# Mutating an antibody against mitomycin resistance protein

Our target is the bacterial mitomycin resistance protein: MNPAKVDRARLHRLEDLPNIGKACAADLRLIGITTPAQLTGRDPYELYDLLCVATATRQDPCMIDVFVSIVRFMDGGPSQPWWAYTAERKARQAAQRQPSAR

We start from this antibody Fv, numbered sequentially along each chain: VH: EVQLVQSGAEVKKPGESLKISCKGSGYSSVVPGLGWVRQMPGKGLEWMGFIGFFFGDTNYAPSFQGQVTISADKSISTAYLQWSSLKASDTAMYYCARYRRGGKGGSSFSWGQGTLVTVSS VL: DIQMTQSPSSLSASVGDRVTITCRASQSIDDDLAWYQQKPGKAPKLLIYAASNLESGVPSRFSGSGSGTDFTLTISSLQPEDFATYYCQQGDDWPFTFGQGTKVEIK

Folding the sequences together gives this model.
């Protein structure tokens, strides 16, 4: 659903979530997420990894941003477009490629 | 091309316990989850529940919540359907099903061969 | 739960007839509707997914149409092997639900 149209009081289907269309709802069902309530407290990076495993395919990295948007929304955060989280993802991925600073 | 192989037919008496199984296999070793569908004699199809292997979460249809137990052993890609105390009304065909993501995002399923459970005095 | 209502519950037709089965959802399911064929003693077989998309290996005499609440399965020229019960299923919201079935008998 368009993030601007999301109504937290009317969450029934996966497609009622921000940034979730029919294709992404099917992806969530594939990894065992059938209701919005199942997203509370989940790790969006783990959801992405599981989707890659379930499809035997490396998914578009923007799917991580979509999963961040719906997990944070279900954890009480605002309804946001998925690209609001792209900078955060890229910063995390850059830190993971570098050895830990002491 | 994922094959779902169910355990054999069962003949039971009321009050007995039962656990039936469904094993997924195919080209990929990864089976993300399985569900169960009941078909009572001469009746239609009804979803009972679904278990995801990644999280172990079980989503029961409301009318089956607390009536059966769905569980899994993901190491062998196997789901189970279990009754603690069978009733004659549990006589039915039980199908396992695997969620299939359609090319257009539509929901569809691949089916096992079925397990006939007969419960009679 | 989304209720799915099929019509008719049964029908009889001759080989070569055009057969139409309808399915109505109690609320909009967009196009997330599947059609299954079930023969006695066998598991359901997928015919149509996403309302109108023919599953691989299914004969082209089968077609599906509709969106929203009203859907149709059509068999353009009924064959003897099409004797079966047909089910619609919505995949829009959990729990997924089936229509009560339509039994097709060949005269």
């Amino acid at each position: 659903m368009n993030p601007a149209k999301v109504d937290r009081a009317r969450l029934h289907r996966l497609e009622d979530l921000p940034n979730i269309g029919k294709a992404c709802a099917a992806d969530l069902r594939l990894i065992g997420i059938t209701t919005p309530a199942q997203l509370t407290g989940r790790d969006p990076y783990e959801l992405y990894d599981l989707l890659c495993v379930a499809t035997a395919t490396r998914q578009d990295p923007c799917m991580i941003d979509v999963f961040v948007s719906i997990v944070r929304f279900m954890d009480g955060g605002p309804s946001q477009p998925w690209w609001a989280y792209t900078a955060e993802r890229k910063a995390r991925q850059a830190a993971q490629r570098q050895p830990s600073a002491r | 091309e994922v094959q779902l192989v169910q355990s054999g037919a069962e003949v039971k008496k009321p009050g007995e316990s039962l656990k039936i199984s469904c094993k997924g296999s195919g080209y990929s070793s990864v089976v993300p989850g399985l569900g169960w569908v009941r078909q009572m004699p001469g009746k239609g199809l009804e979803w009972m529940g679904f278990i995801g292997f990644f999280f172990g979460d079980t989503n029961y249809a409301p009318s089956f919540q607390g009536q059966v137990t769905i569980s899994a052993d993901k190491s062998i890609s196997t789901a189970y359907l279990q009754w603690s105390s069978l009733k004659a009304s549990d006589t039915a065909m039980y199908y396992c099903a695997r969620y299939r993501r359609g090319g257009k995002g539509g929901s569809s399923f691949s089916w096992g061969q079925g397990t006939l459970v007969t419960v009679s005095s | 739960d989304i209720q799915m209502t099929q019509s008719p519950s049964s029908l009889s037709a001759s080989v070569g007839d055009r057969v139409t089965i309808t399915c109505r959802a109690s609320q909009s399911i967009d196009d997330d509707l599947a059609w299954y064929q079930q023969k006695p003693g066998k598991a359901p077989k997928l015919l149509i997914y996403a309302a109108s998309n023919l599953e691989s290996g299914v004969p082209s005499r089968f077609s599906g149409s509709g969106s929203g609440t009203d859907f149709t399965l059509t068999i353009s020229s009924l064959q003897p092997e099409d004797f079966a019960t047909y089910y619609c299923q919505q995949g829009d919201d959990w729990p997924f639900t089936f229509g009560q079935g339509t039994k097709v008998e060949i005269k």

The structures we discuss are computed rather than measured, so take every effect on binding as a prediction.

## H:Pro32→Leu and H:Gly33→Gln

If we make H:Pro32→Leu and H:Gly33→Gln together, binding is likely to be far better. Residues marked H: or L: belong to the antibody's heavy or light chain, and unmarked ones to the target.

In CDR-H1, the proline rests against Leu30, whereas leucine reaches a hydrophobic patch of Ile31, Leu50 and Ala54. Next door, glycine has no lasting contact, but glutamine hydrogen-bonds to the Leu30 backbone and lies against Gly32. H:Phe50 also picks up Thr34. Both new side chains plausibly fill unused space, though we cannot divide the credit. This design becomes the parent, our best so far and the basis for further mutations.

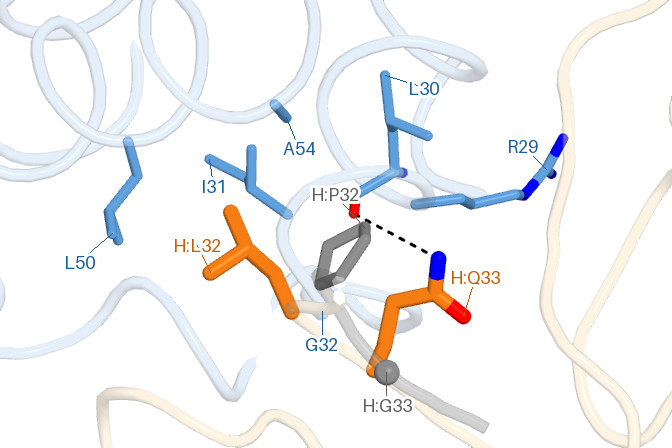
H:Pro32→Leu and H:Gly33→Gln near Leu30, Ile31, Gly32, Leu50 and Ala54, with old side chains gray, new ones orange and target residues blue. Each close-up shows one of several predicted models, with close polar atoms joined by dashes; the text counts only contacts that most of the models share.

## H:Phe54→Asn

Set H:Phe54→Asn against the parent, and predicted binding favors the parent by a wide margin. In CDR-H2, the phenylalanine sits on Leu50. Asparagine still touches Leu50 and adds a hydrogen bond to Glu46, which sounds like a gain. But a small amide probably covers leucine less well than a ring does, and the new bond may not make up for that. We keep the parent.

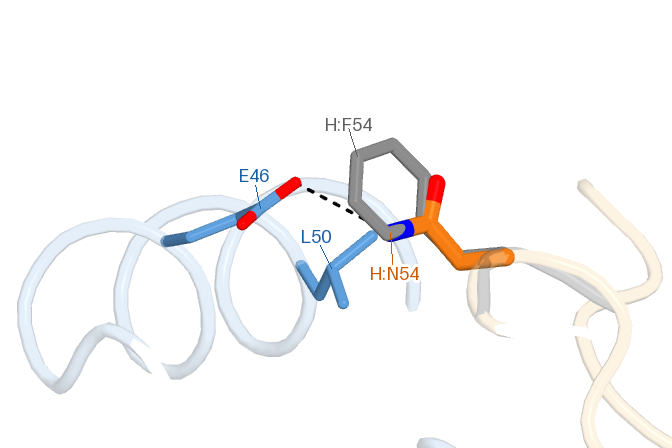
H:Phe54→Asn beside Glu46 and Leu50.

## H:Tyr99→Pro

The H:Tyr99→Pro variant is predicted to engage the target far less strongly than the parent. This CDR-H3 tyrosine lies across Ala26, Arg29 and Leu30 on a target helix. With proline, the binder has no reliable modeled position, so we cannot read its contacts. Losing the broad ring could be the problem, as could constraining the backbone.

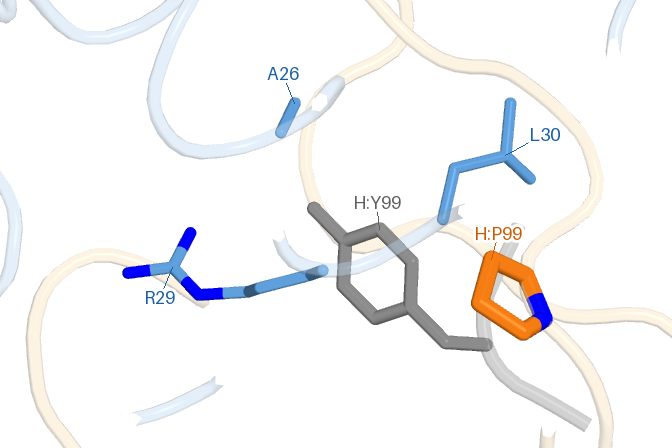
H:Tyr99→Pro with Ala26, Arg29 and Leu30.

## H:Arg101→Pro

If we make H:Arg101→Pro, also in CDR-H3, binding is likely to be poorer. Arginine leans on Ala26 and forms a salt bridge with Asp27. Proline settles against Leu30 instead, and H:Gln33 loses its hydrogen bond to that residue's backbone. We seem to have traded useful polar interactions for a modest nonpolar contact, and the parent stands.

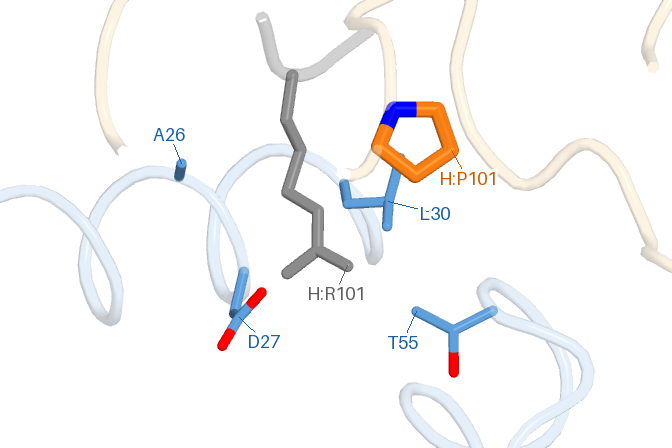
H:Arg101→Pro among Ala26, Asp27, Leu30 and Thr55.

## H:Phe50→Ile and L:Asp92→Asn

Now compare H:Phe50→Ile plus L:Asp92→Asn with the parent: the predicted advantage goes heavily to the parent. Isoleucine gives up the ring's contact with Thr34. In CDR-L3, aspartate has a salt bridge to Arg13 and a backbone hydrogen bond to Arg29, although it sits near the like-charged Glu15. Neutral asparagine only grazes these residues.

The neighbors rearrange too. H:Asn59 loses its bond to Thr34, L:Phe96 leaves Arg29, and H:Gln33 switches from the Leu30 backbone to that of Arg29. Added packing by H:Phe55 and L:Trp94 apparently cannot compensate. Either mutation could be responsible.

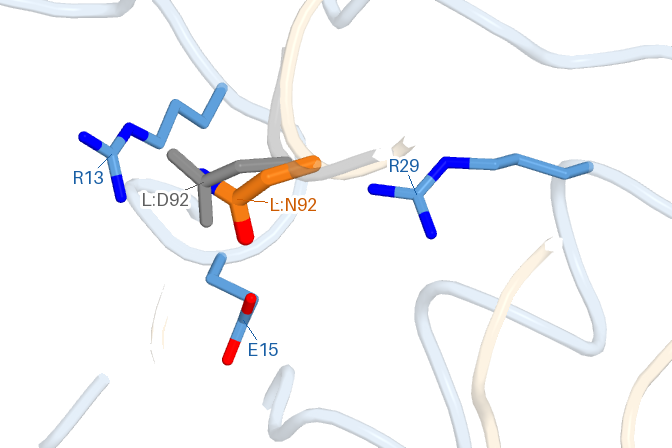
L:Asp92→Asn with Arg13, Glu15 and Arg29.

## H:Tyr99→Asn

The H:Tyr99→Asn variant is expected to hold the target far more weakly than the parent. Again the model cannot place the binder with confidence. Asparagine leaves the backbone freer than proline does, so stiffness alone is an unlikely explanation for this position. What both replacements lack is a large ring to spread over Ala26, Arg29 and Leu30.

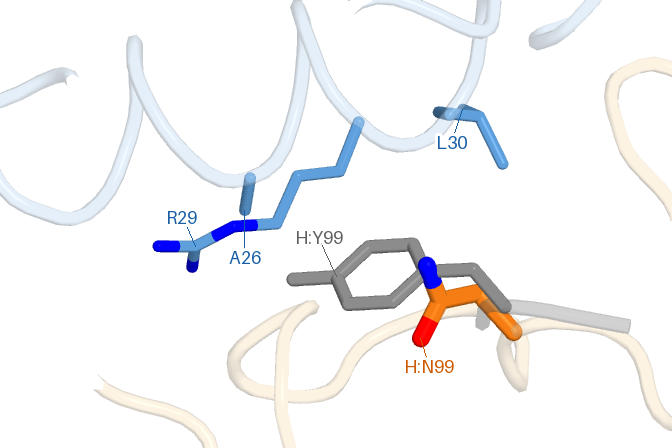
H:Tyr99→Asn laid onto the parent's pose, beside Ala26, Arg29 and Leu30.

## H:Tyr99→Pro and H:Arg101→Lys

If we combine H:Tyr99→Pro with H:Arg101→Lys, binding is likely to be far poorer. This time we have contacts to inspect. Proline touches Arg29 and Leu30 but misses Ala26. Lysine keeps the positive charge, yet it lies against Thr55 with no salt bridge to Asp27. The H:Gln33 bond to Leu30 goes, along with H:Phe50 packing on Thr34 and L:Trp94 packing on Thr35. Since proline alone already carries a large predicted penalty, we learn little about lysine itself.

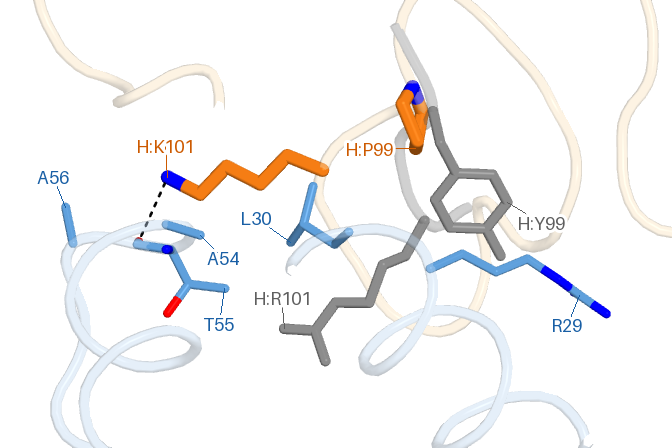
H:Tyr99→Pro and H:Arg101→Lys near Arg29, Leu30, Ala54, Thr55 and Ala56, with the parent laid onto the new pose.

## H:Leu32→Tyr and L:Asp31→Thr

H:Leu32→Tyr with L:Asp31→Thr, versus the parent: a large predicted advantage to the parent. No dependable pose emerges, so we reason from what is removed. Leucine fits against Ile31, Leu50 and Ala54, where tyrosine may be too bulky. The CDR-L1 aspartate pairs with Lys22, a salt bridge that threonine cannot form. We cannot say which change matters more.

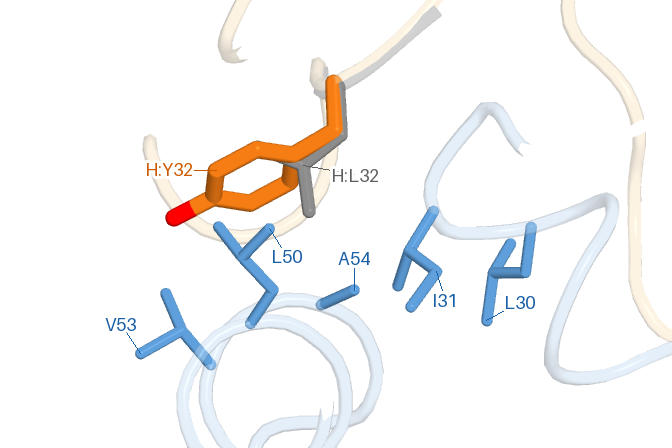
H:Leu32→Tyr among Leu30, Ile31, Leu50, Val53 and Ala54.

## H:Tyr99→Arg

The H:Tyr99→Arg variant is predicted to bind far less strongly than the parent, and its placement is again uncertain. Arginine is large, so size alone does not seem sufficient. It would also bring positive charge close to Arg29. Taken with proline and asparagine, this suggests that the helix surface suits tyrosine's flat, uncharged ring.

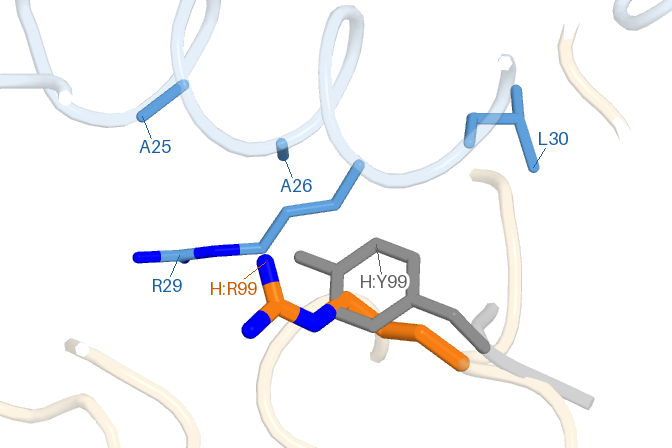
H:Tyr99→Arg laid onto the parent's pose, near Ala25, Ala26, Arg29 and Leu30.

## H:Phe54→His

If we make H:Phe54→His, binding is likely to be better. Histidine keeps the packing on Leu50, and it both lies against Glu46 and hydrogen-bonds to it. Elsewhere, H:Phe55 gains contact with Glu46, and L:Asp93 bonds to His12.

Remember that asparagine also reaches Glu46. The difference, we can infer, is that histidine supplies the polar partner while remaining an aromatic ring, which suits a spot where an acid adjoins a leucine. This is our new parent.

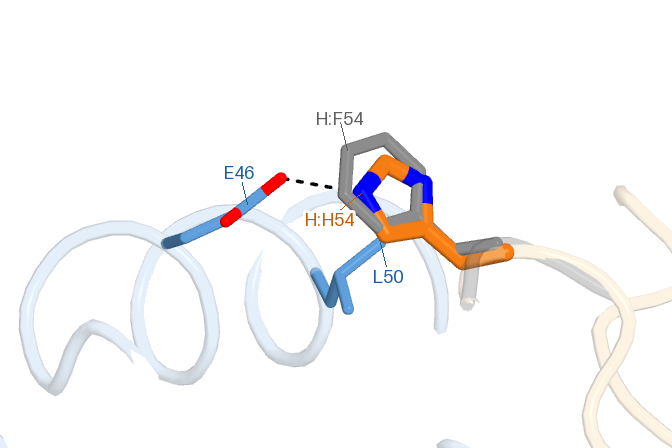
H:Phe54→His beside Glu46 and Leu50.

## L:Trp94→Asp

Put L:Trp94→Asp against this parent, and predicted binding is about a tie. The CDR-L3 tryptophan rests on Thr34 and Thr35, while aspartate merely brushes Arg29 and Thr34. H:Asp57 and H:Asn59 lose hydrogen bonds to Gln38, and L:Asp93 loses its bond to His12. Meanwhile H:Phe50 gains Gly32 and H:Phe55 gains Ile33, which may offset those losses. With no clear gain, we keep tryptophan.

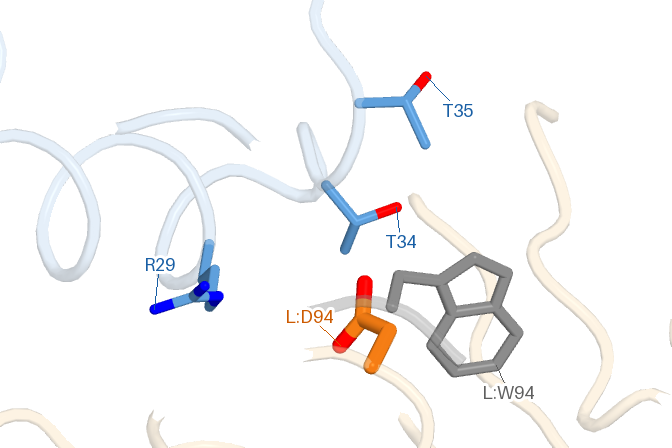
L:Trp94→Asp with Arg29, Thr34 and Thr35.

## H:Ser107→Leu

The H:Ser107→Leu variant is predicted to engage the target more strongly than the parent. Yet serine and leucine alike hardly reach Arg29, so direct contact does not explain the gain.

The changes are elsewhere. H:Ser29 meets Thr55, H:Val30 forms a backbone-to-backbone hydrogen bond with Val53, and H:Phe55 packs against Ile33. H:Tyr99 and H:Arg101 leave Ala26, and H:Asn59 releases Gln38. Perhaps leucine reshapes CDR-H3 and shifts how the antibody sits. We carry it forward into the parent.

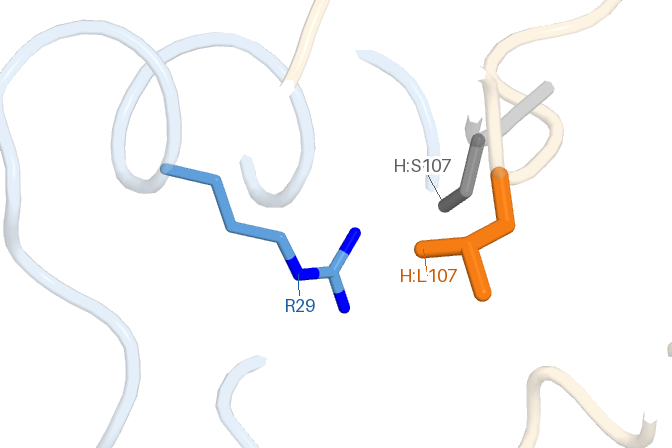
H:Ser107→Leu near Arg29.

## L:Trp94→Asp with H:Leu107 in place

If we make L:Trp94→Asp in this new parent, binding is likely to be far poorer. Here tryptophan has no persistent target contact, and aspartate only skims Thr35, so their own contacts tell us little. However, H:Asn59 loses its bond to Thr34, L:Asp32 its salt bridge to Lys22, and L:Asp93 its packing on Arg13. Tryptophan may support the surrounding loops in this arrangement. Notice that a mutation tolerated in one parent can be costly in the next. The tryptophan stays.

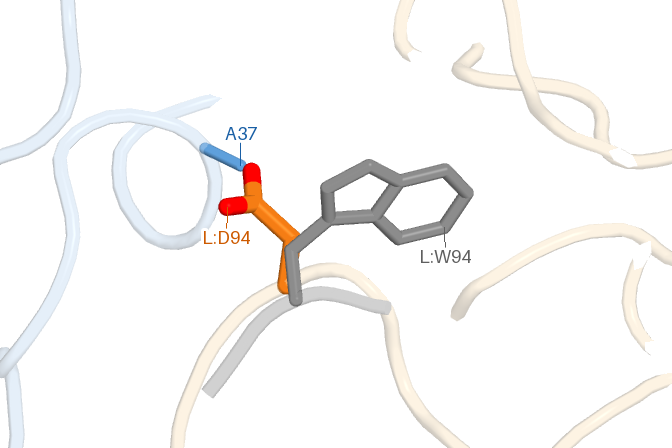
L:Trp94→Asp with Ala37, the parent laid onto the new pose.

## L:Asp92→Tyr

L:Asp92→Tyr versus the parent comes out roughly even in predicted binding. The salt bridge to Arg13 gives way to packing against that arginine and a hydrogen bond involving backbone. Aromatic rings often lie well against arginine, so one interaction plausibly replaces the other. Negative charge therefore seems dispensable here, at least in this parent, but we retain aspartate.

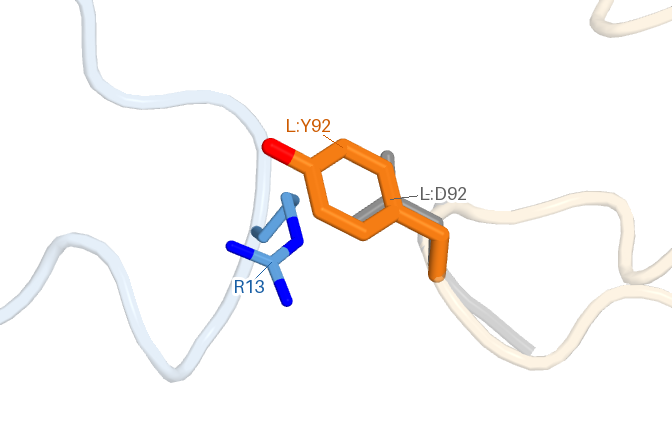
L:Asp92→Tyr beside Arg13.

## H:His54→Asn

The H:His54→Asn variant is expected to bind far more weakly than the parent, and the model finds no convincing placement for it. We are removing a ring that packs on Glu46 and Leu50 while hydrogen-bonding to the glutamate. Asparagine has now fared badly against both phenylalanine and histidine, which supports the idea that hydrogen bonding alone is not enough.

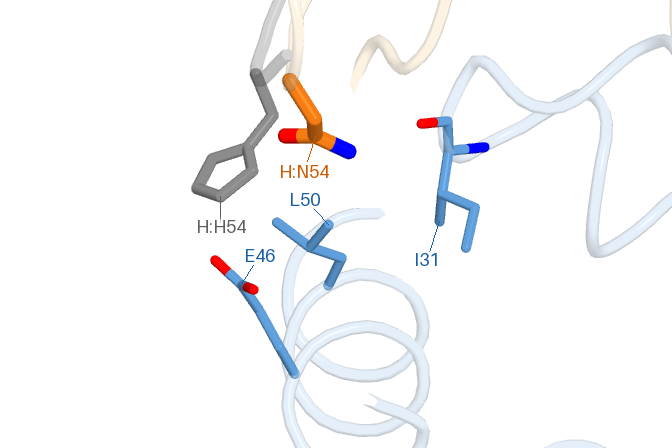
H:His54→Asn laid onto the parent's pose, near Ile31, Glu46 and Leu50.

## H:His54→Tyr and H:Gly105→Asp

If we pair H:His54→Tyr with H:Gly105→Asp, binding is likely to be far poorer, and we get no trustworthy pose. Tyrosine is a polar ring, but it is longer than histidine and might not fit by Glu46 and Leu50. The CDR-H3 glycine lies just at the edge of Lys22, Ala23 and Ala26, where aspartate could crowd the helix or restrict the loop. We cannot separate these possibilities, and the parent stands.

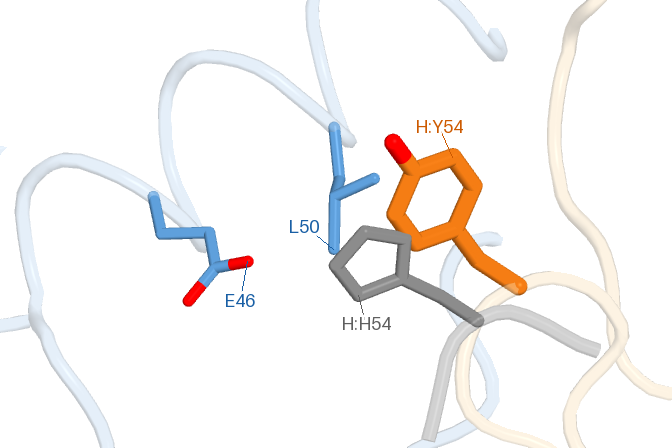
H:His54→Tyr laid onto the parent's pose, beside Glu46 and Leu50.

## The resulting design

Our best design carries H:Pro32→Leu, H:Gly33→Gln, H:Phe54→His and H:Ser107→Leu. It is predicted to bind far better than the starting antibody, with a confidently modeled interface.

Here is its sequence: VH: EVQLVQSGAEVKKPGESLKISCKGSGYSSVVLQLGWVRQMPGKGLEWMGFIGFHFGDTNYAPSFQGQVTISADKSISTAYLQWSSLKASDTAMYYCARYRRGGKGGLSFSWGQGTLVTVSS VL: DIQMTQSPSSLSASVGDRVTITCRASQSIDDDLAWYQQKPGKAPKLLIYAASNLESGVPSRFSGSGSGTDFTLTISSLQPEDFATYYCQQGDDWPFTFGQGTKVEIK

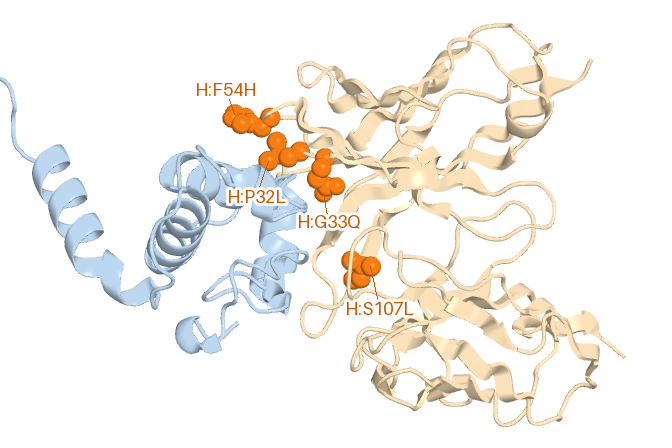
The whole final complex, with the target pale blue, the binder pale orange and side chains that differ from the start as orange spheres.

## What this target wants

The predictions favor a core of well-fitted packing. H:Leu32 covers Ile31 and Leu50, and its companion H:Gln33 lies on Leu30 and Gly32. H:Phe55 spreads over Ile33, Arg42, Glu46, Leu47 and Leu50. At H:54, the preference is for a compact ring that can hydrogen-bond to Glu46 while touching Leu50. At H:99, tyrosine, which ends up against Arg29 and Thr34, outperforms every replacement tried.

Around that core, the models pair opposite charges: H:Arg101 with Asp27, H:Asp57 with Arg42, L:Asp31 and L:Asp32 with Lys22, and L:Asp92 with Arg13, where tyrosine does about as well. Most of these pairs are not tested individually. The predictions also favor H:Leu107 with L:Trp94 retained, although neither makes much direct contact.

They argue against asparagine at H:54, proline at H:101, and proline, asparagine or arginine at H:99. Above all, they discourage giving up a well-placed ring just to gain a hydrogen bond.